# Designing a minibinder against a pPIWI-associating nuclease domain protein

The target is a predicted pPIWI-associating nuclease group 2 domain-containing protein from Rhodopseudomonas palustris.

Target sequence: MTVTGAHQVPKLKPVEDRKLLRAIIDAVSEYDLASSPEWDQLDQLSTHTEFESIDANPDGIFEGPDNSFEAVGDVYVTLNYGDRRDSTAVSDAFPVQVAGTFDRQTGKVVVESVTIDTSSFYN

Starting binder: SREKYIELARRLLSGRTADPDAVIERILEMISSGSSEEEVKEELERAGVPEKFLNILVIILELAQ

This is the structural model for those sequences.
Amino acid sequence: MTVTGAHQVPKLKPVEDRKLLRAIIDAVSEYDLASSPEWDQLDQLSTHTEFESIDANPDGIFEGPDNSFEAVGDVYVTLNYGDRRDSTAVSDAFPVQVAGTFDRQTGKVVVESVTIDTSSFYN
Amino acid sequence: SREKYIELARRLLSGRTADPDAVIERILEMISSGSSEEEVKEELERAGVPEKFLNILVIILELAQ
């Protein structure tokens, strides 16, 4: 059985509403990645990975149908190698894709998924 | 601005290909020549772009035109 073609996603457009843009940026920055299922992907990169921040790029925020949004940005971490006495710390960042929804009446934004691209670590 | 979109696309490709700029140049040529969104997505997939990044990267490159 062959399944062809990627799932068709309706067209994205830049968010032009400044209040919505700010609300999305804030919602992404407040996402608790360190407590999420996605964290394991980063935590495995070192002895002890520390979350620093997750930030949407203001030029990379788009809206789609049904009050959906997608954004790209970066997650910033500190990667620690070794034990507590002899650890080495390295700062790193990885691209993220964020998807979610918003409510135009309340201005509430919900982050529904975060996808992290760690390919730069392995290449 | 165009340069910001190019930088964003380069960032998103940097871990997947040895030459992100070559991929970007090819995609921009495809867009300017009237290639469909689906053809552009297929080319990005061949460059190693994960599915979750395809839609947003296509829009970014269209805006970089």

All structures and binding effects here are computed predictions, not measurements.

## 1. L12M/E38V/I60L

Against the target, L12M/E38V/I60L makes for a much worse predicted binder than the starting design, our first reference. Binder Met12 and Leu60 keep their predecessors' contacts with target Val72 and Phe62, and position 38 has no steady partner either way. Binder Leu63 loses target Pro14, but these contacts hardly explain so large a drop.

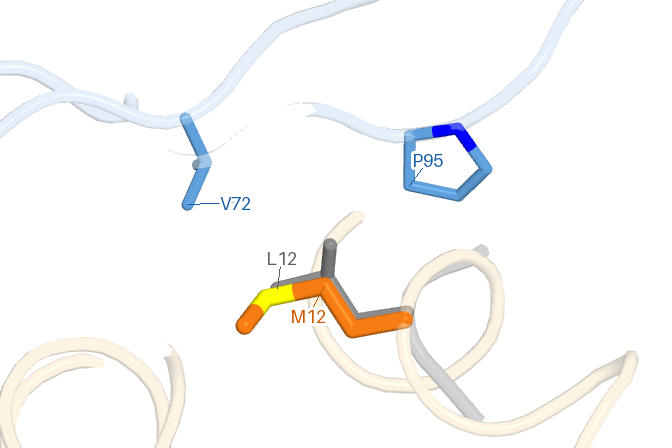
L12M beside target Val72 and Pro95, with the old side chain gray, the new one orange and target residues blue. Throughout, dashed lines are the polar contacts of just the one model drawn; the text follows the consensus of the predictions, so the two can differ.

## 2. L8S/K52T/F53V

In the L8S/K52T/F53V variant, predicted recognition of the target is far poorer, and no reliable pose emerges. In the reference, Leu8 rests on target Asn57 and Val72, Lys52 on Thr115, and Phe53 on Val72, Pro95, Val96, Gln97 and Asp117. Shortening all three side chains probably removes too much packing.

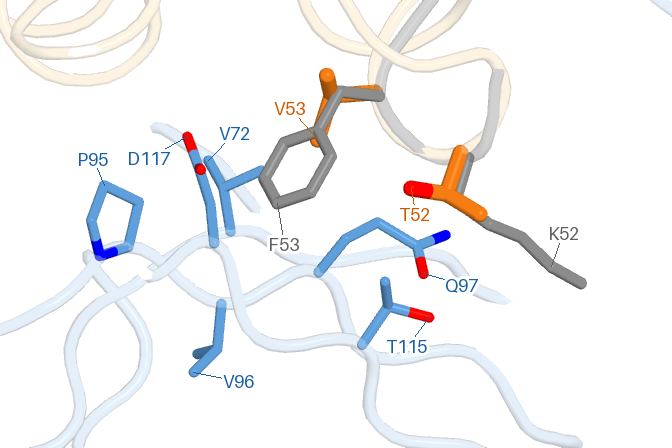
F53V and K52T, overlaid on the reference pose, near target Pro95, Gln97 and Thr115.

## 3. R16H

The predicted effect of R16H on binding, judged against the reference, is an improvement. The binder's loop residue Arg16 forms a salt bridge with target Asp117, whereas histidine hydrogen-bonds to both Asp117 and Ser119. Its compact ring may suit these neighboring polar groups better than a long, flexible arginine. This variant becomes the reference.

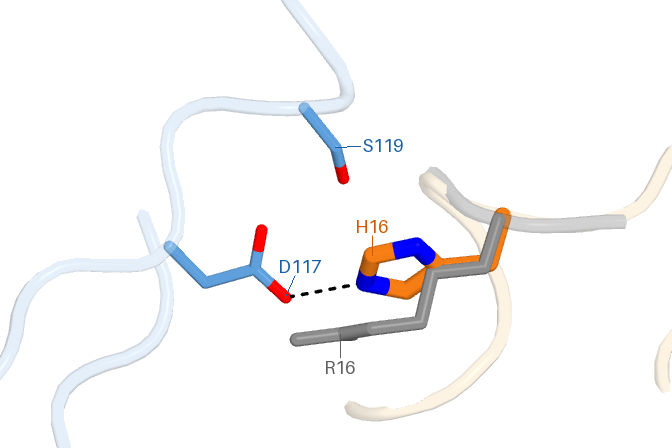
R16H with target Asp117 and Ser119.

## 4. I60W

Here's what I60W does to this binder: it sharply lowers predicted affinity. Ile60, on the binder's fourth helix, lies against target Phe62, and with tryptophan the complex cannot be modelled confidently. The large indole probably does not fit.

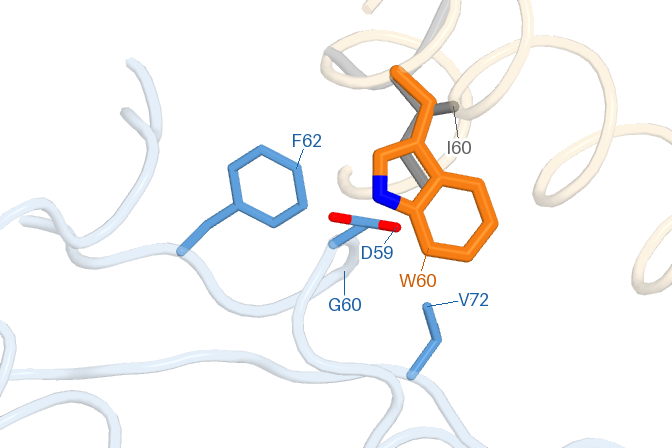
I60W, overlaid on the reference pose, near target Phe62 and Val72.

## 5. I56Q

I56Q makes for a much worse predicted binder, with no dependable pose. Binder Ile56 nestles against target Phe62, Glu70, Ala71 and Val72. Glutamine brings a polar amide to this largely nonpolar contact, where it would likely shed water without finding replacement hydrogen bonds.

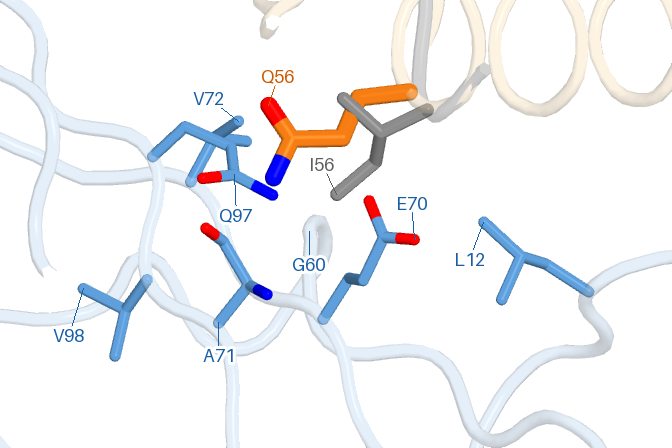
I56Q, overlaid on the reference pose, near target Glu70, Ala71 and Val72.

## 6. L63Y

In the L63Y variant, predicted recognition is essentially intact. Leu63, near the binder's C-terminus, touches target Pro14 and Phe62. Tyrosine keeps only Pro14, and binder Phe53 loses target Val72. The helix end seems to have room for a ring without profiting from it, and the reference stays.

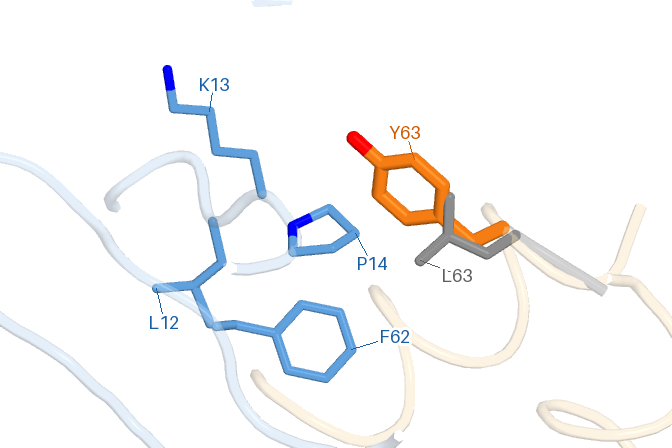
L63Y with target Pro14 and Phe62.

## 7. L63A

The predicted effect of L63A is a large reduction in binding. Alanine loses target Pro14 and only grazes Phe62. Farther away, binder Leu12 and Phe53 leave target Val72, and Phe53 trades Pro95 for Thr115. Position 63 apparently needs enough bulk to reach Pro14, which may keep the whole helix seated.

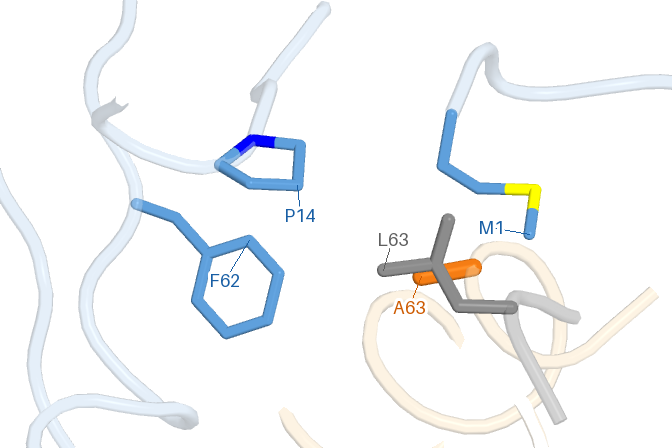
L63A with target Pro14 and Phe62.

## 8. E37P/I59N/L63V

E37P/I59N/L63V raises predicted affinity. Binder Glu37 only brushes target Lys11 in the reference, whereas Pro37 lies against Val9. Binder Asn59 keeps isoleucine's packing on target Leu12 and Phe62 and adds hydrogen bonds to the backbone of Pro10 and Leu12. Binder Val63 retains target Pro14 but not Phe62.

Elsewhere, binder Glu38 now packs on target Gln8 and Val9 and hydrogen-bonds to the Val9 backbone, while binder Phe53 loses target Val72. A firmer hold on the target's N-terminal loop plausibly explains the gain, though no single mutation can be credited. All three carry forward into the new reference.

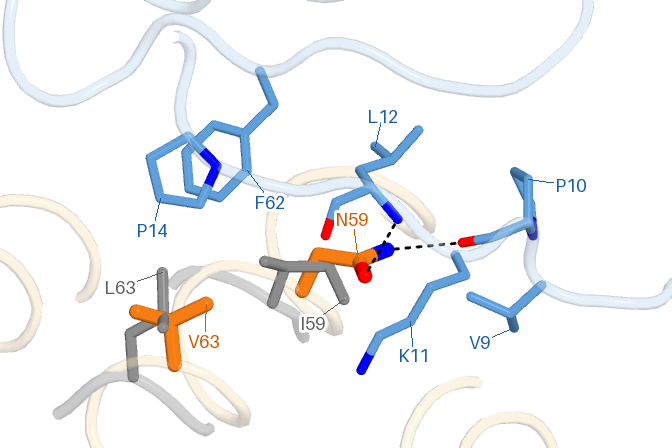
I59N and L63V with target Pro10, Leu12, Pro14 and Phe62.

## 9. P37L

P37L leaves predicted binding about unchanged. On the binder's third helix, leucine covers target Val9 as proline does, suggesting that proline's rigid ring is not essential. The reference keeps Pro37.

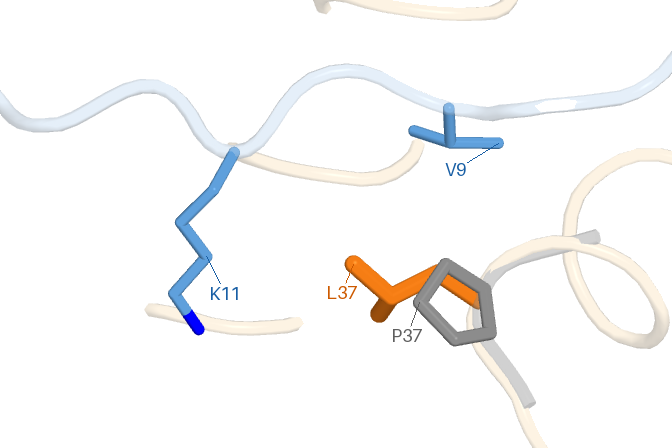
P37L with target Val9 and Lys11.

## 10. L12K/E42N/F53Y

In the L12K/E42N/F53Y variant, predicted recognition is far poorer, and the pose is uncertain. In the reference, Leu12 touches target Val72, Glu42 has no steady partner, and Phe53 spans Pro95, Val96, Gln97, Thr115 and Asp117. Tyrosine's hydroxyl may crowd that snug site, but the other mutations could also be responsible.

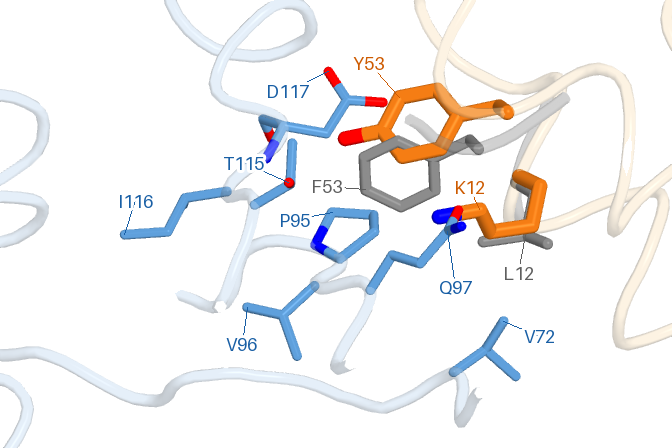
F53Y and L12K near target Val72, Pro95, Gln97 and Asp117.

## 11. K52E

The predicted effect of K52E is neutral. Both side chains lean on target Thr115, and the binder's backbone keeps its hydrogen bond to target Gln97. Neither contact needs a particular charge, which probably explains the tolerance. Lys52 stays.

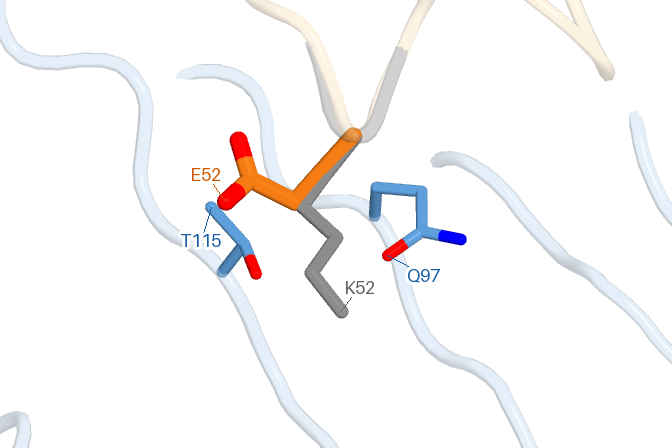
K52E with target Gln97 and Thr115.

## 12. R11Q/L12E/I60V

R11Q/L12E/I60V keeps predicted affinity about the same. Binder Gln11 gives up arginine's salt bridge to target Asp74, hydrogen bond to the Ala93 backbone and packing on Pro95. Binder Glu12 leaves target Val72 and sits near the like-charged Asp117, while binder Val60 still meets target Phe62.

New packing of binder Tyr5 on target Phe62, and binder Pro50 on target Asp117, may compensate. Evidently a convincing salt bridge need not be indispensable. The reference is unchanged.

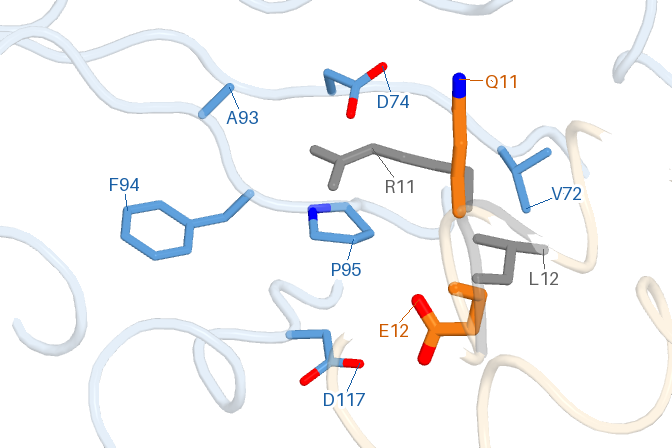
R11Q and L12E near target Val72, Asp74, Ala93 and Asp117.

## 13. E38F/N55D/I60W

E38F/N55D/I60W makes for a much worse predicted binder that cannot be placed reliably. In the reference, Glu38 holds target Gln8 and Val9, Asn55 touches Pro10, and Ile60 meets Phe62. I60W alone was already very damaging in an earlier reference, so we learn little about its companions.

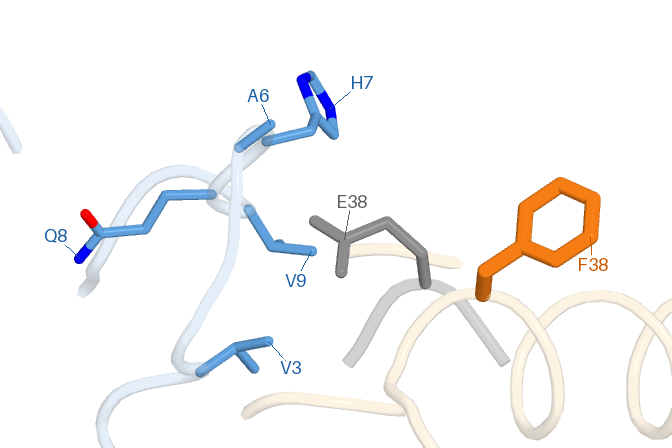
E38F near target His7, Gln8 and Val9.

## 14. I60D

In the I60D variant, predicted recognition is far poorer, again without a trustworthy pose. Aspartate replaces the binder's hydrophobic contact with target Phe62 by a charge that is presumably costly to bury. Together with the tryptophan and valine results, this suggests a site for a compact nonpolar residue.

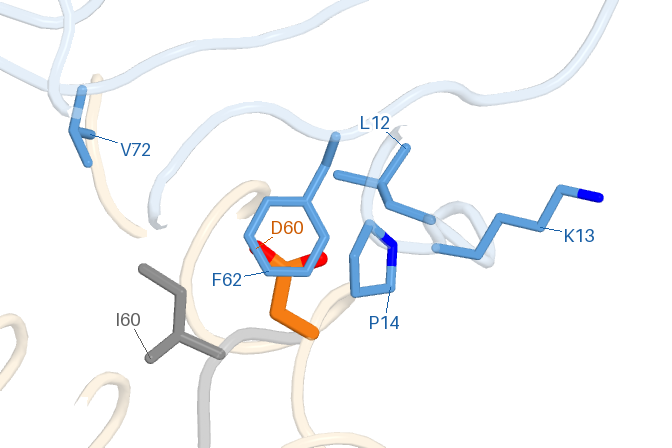
I60D, overlaid on the reference pose, near target Leu12 and Phe62.

## 15. K4Y/R11L/G15R

The predicted effect of K4Y/R11L/G15R is a large reduction in binding, with no settled pose. In the reference, Lys4 and Arg11 form salt bridges with target Asp59 and Asp74, and the Gly15 backbone hydrogen-bonds to Ser119 and Asn123. Since Arg11 was replaceable in variant 12, crowding of the binder's loop by Arg15 is a reasonable suspect, though it is not tested alone.

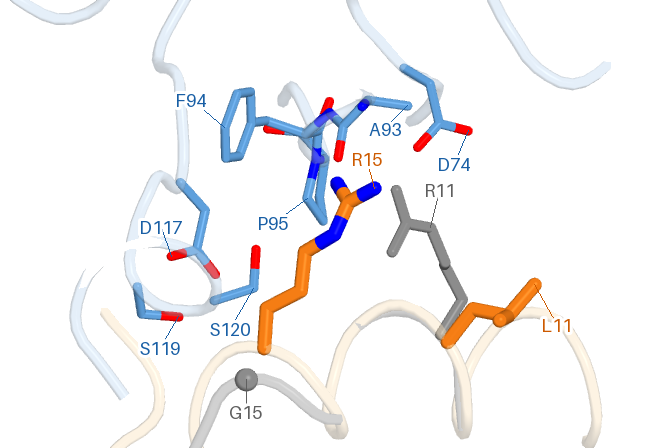
R11L and G15R, overlaid on the reference pose, near target Asp74, Pro95 and Ser119.

## 16. E38G

Here's what E38G does to this binder: it keeps predicted affinity roughly unchanged. Glycine gives up glutamate's packing on target Gln8 and Val9 and its hydrogen bond to the Val9 backbone, only skimming Ala6 and Val9. Those contacts seem to contribute little, although Glu38 stays in the reference.

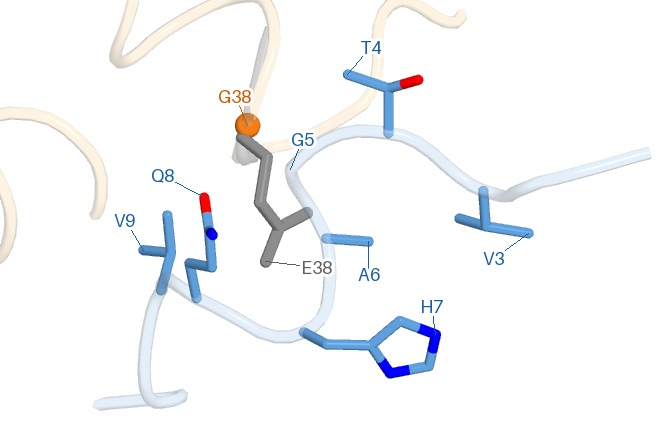
E38G near target Ala6, Gln8 and Val9.

## 17. K4S/E42T/V63I

K4S/E42T/V63I makes for an essentially unchanged predicted binder. Binder Ser4 touches target Asp59 without lysine's salt bridge, and position 42 still has no steady partner. Binder Ile63 adds target Phe62 to its Pro14 contact, while binder Asn59 loses Phe62. Small gains and losses may cancel, and none of these mutations is kept.

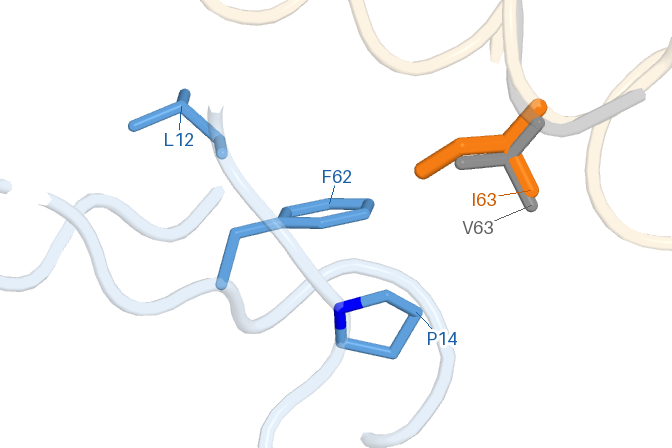
V63I with target Pro14 and Phe62.

## 18. L8V

In the L8V variant, predicted recognition is intact. The smaller side chain on the binder's first helix touches target Asp59 instead of Asn57 and Val72, and binder Gly15 and His16 lose their hydrogen bonds to target Ser119. This side of the interface appears to tolerate some adjustment. Leu8 stays.

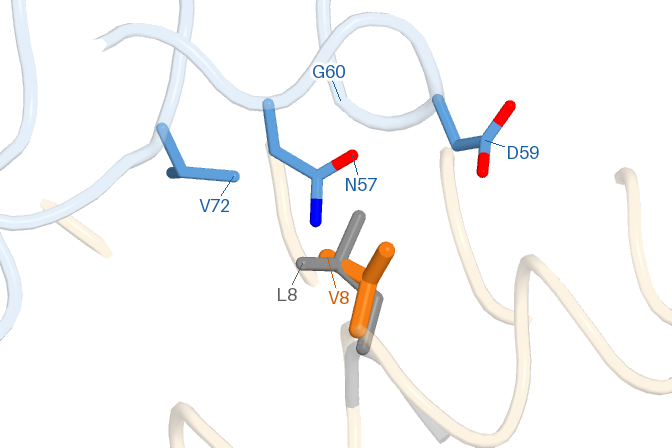
L8V near target Asn57, Asp59 and Val72.

## 19. K4P/L12Y/N59L

The predicted effect of K4P/L12Y/N59L is a large reduction in binding. Binder Pro4 touches target Asp59 but loses the salt bridge. Binder Tyr12 extends from target Val72 to Gly73 and Pro95, hydrogen-bonding to the Gly73 backbone, and binder Tyr5 gains target Asp59. Binder Leu59 still packs on target Leu12 and Phe62 but cannot make asparagine's hydrogen bonds.

The binder also loses the hydrogen bonds from Arg11 to target Ala93 and from Gly15 and His16 to target Ser119. Added packing apparently fails to offset the polar losses, and proline may disturb the first helix, but the causes cannot be separated.

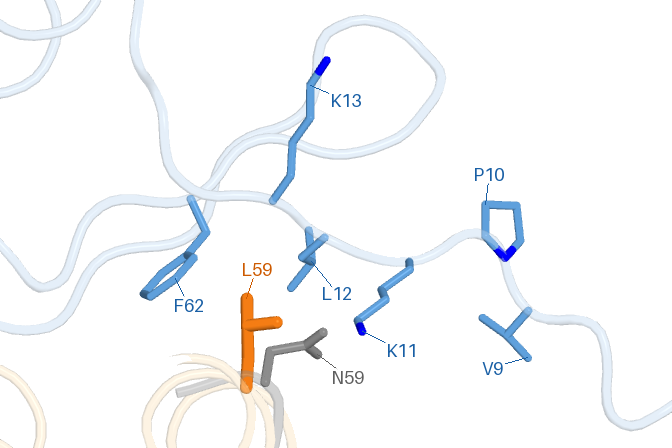
N59L near target Pro10, Leu12 and Phe62.

## What this target wants from a binder

The best design is variant 8, which carries R16H/E37P/I59N/L63V and is predicted to bind far better than the start.

Final binder: SREKYIELARRLLSGHTADPDAVIERILEMISSGSSPEEVKEELERAGVPEKFLNILVNILEVAQ

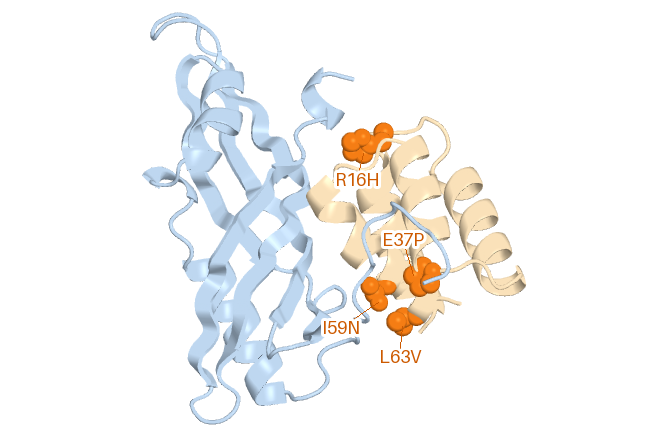
The final complex, with the target pale blue, the binder pale orange and side chains that differ from the start as orange spheres.

The predictions favor a hydrophobic core on the binder's fourth helix: Ile56 against target Phe62 and Val72, isoleucine or perhaps valine at position 60 against Phe62, and a side chain larger than alanine at 63 to reach Pro14. Binder Phe53, on the target strands around Pro95 and Gln97, looks worth keeping, although it was only changed alongside other residues.

Around that core, the predictions favor binder His16 beside target Asp117 and Ser119 and, as a group, binder Pro37, Asn59 and Val63 along the target's N-terminal loop, with Asn59 hydrogen-bonding to its backbone. Binder positions 8, 37, 38 and 52 each accept a substitution, and the salt bridges from Lys4 and Arg11 appear replaceable in some combinations. The clearest things to avoid are glutamine at binder position 56, tryptophan or aspartate at 60, and alanine at 63.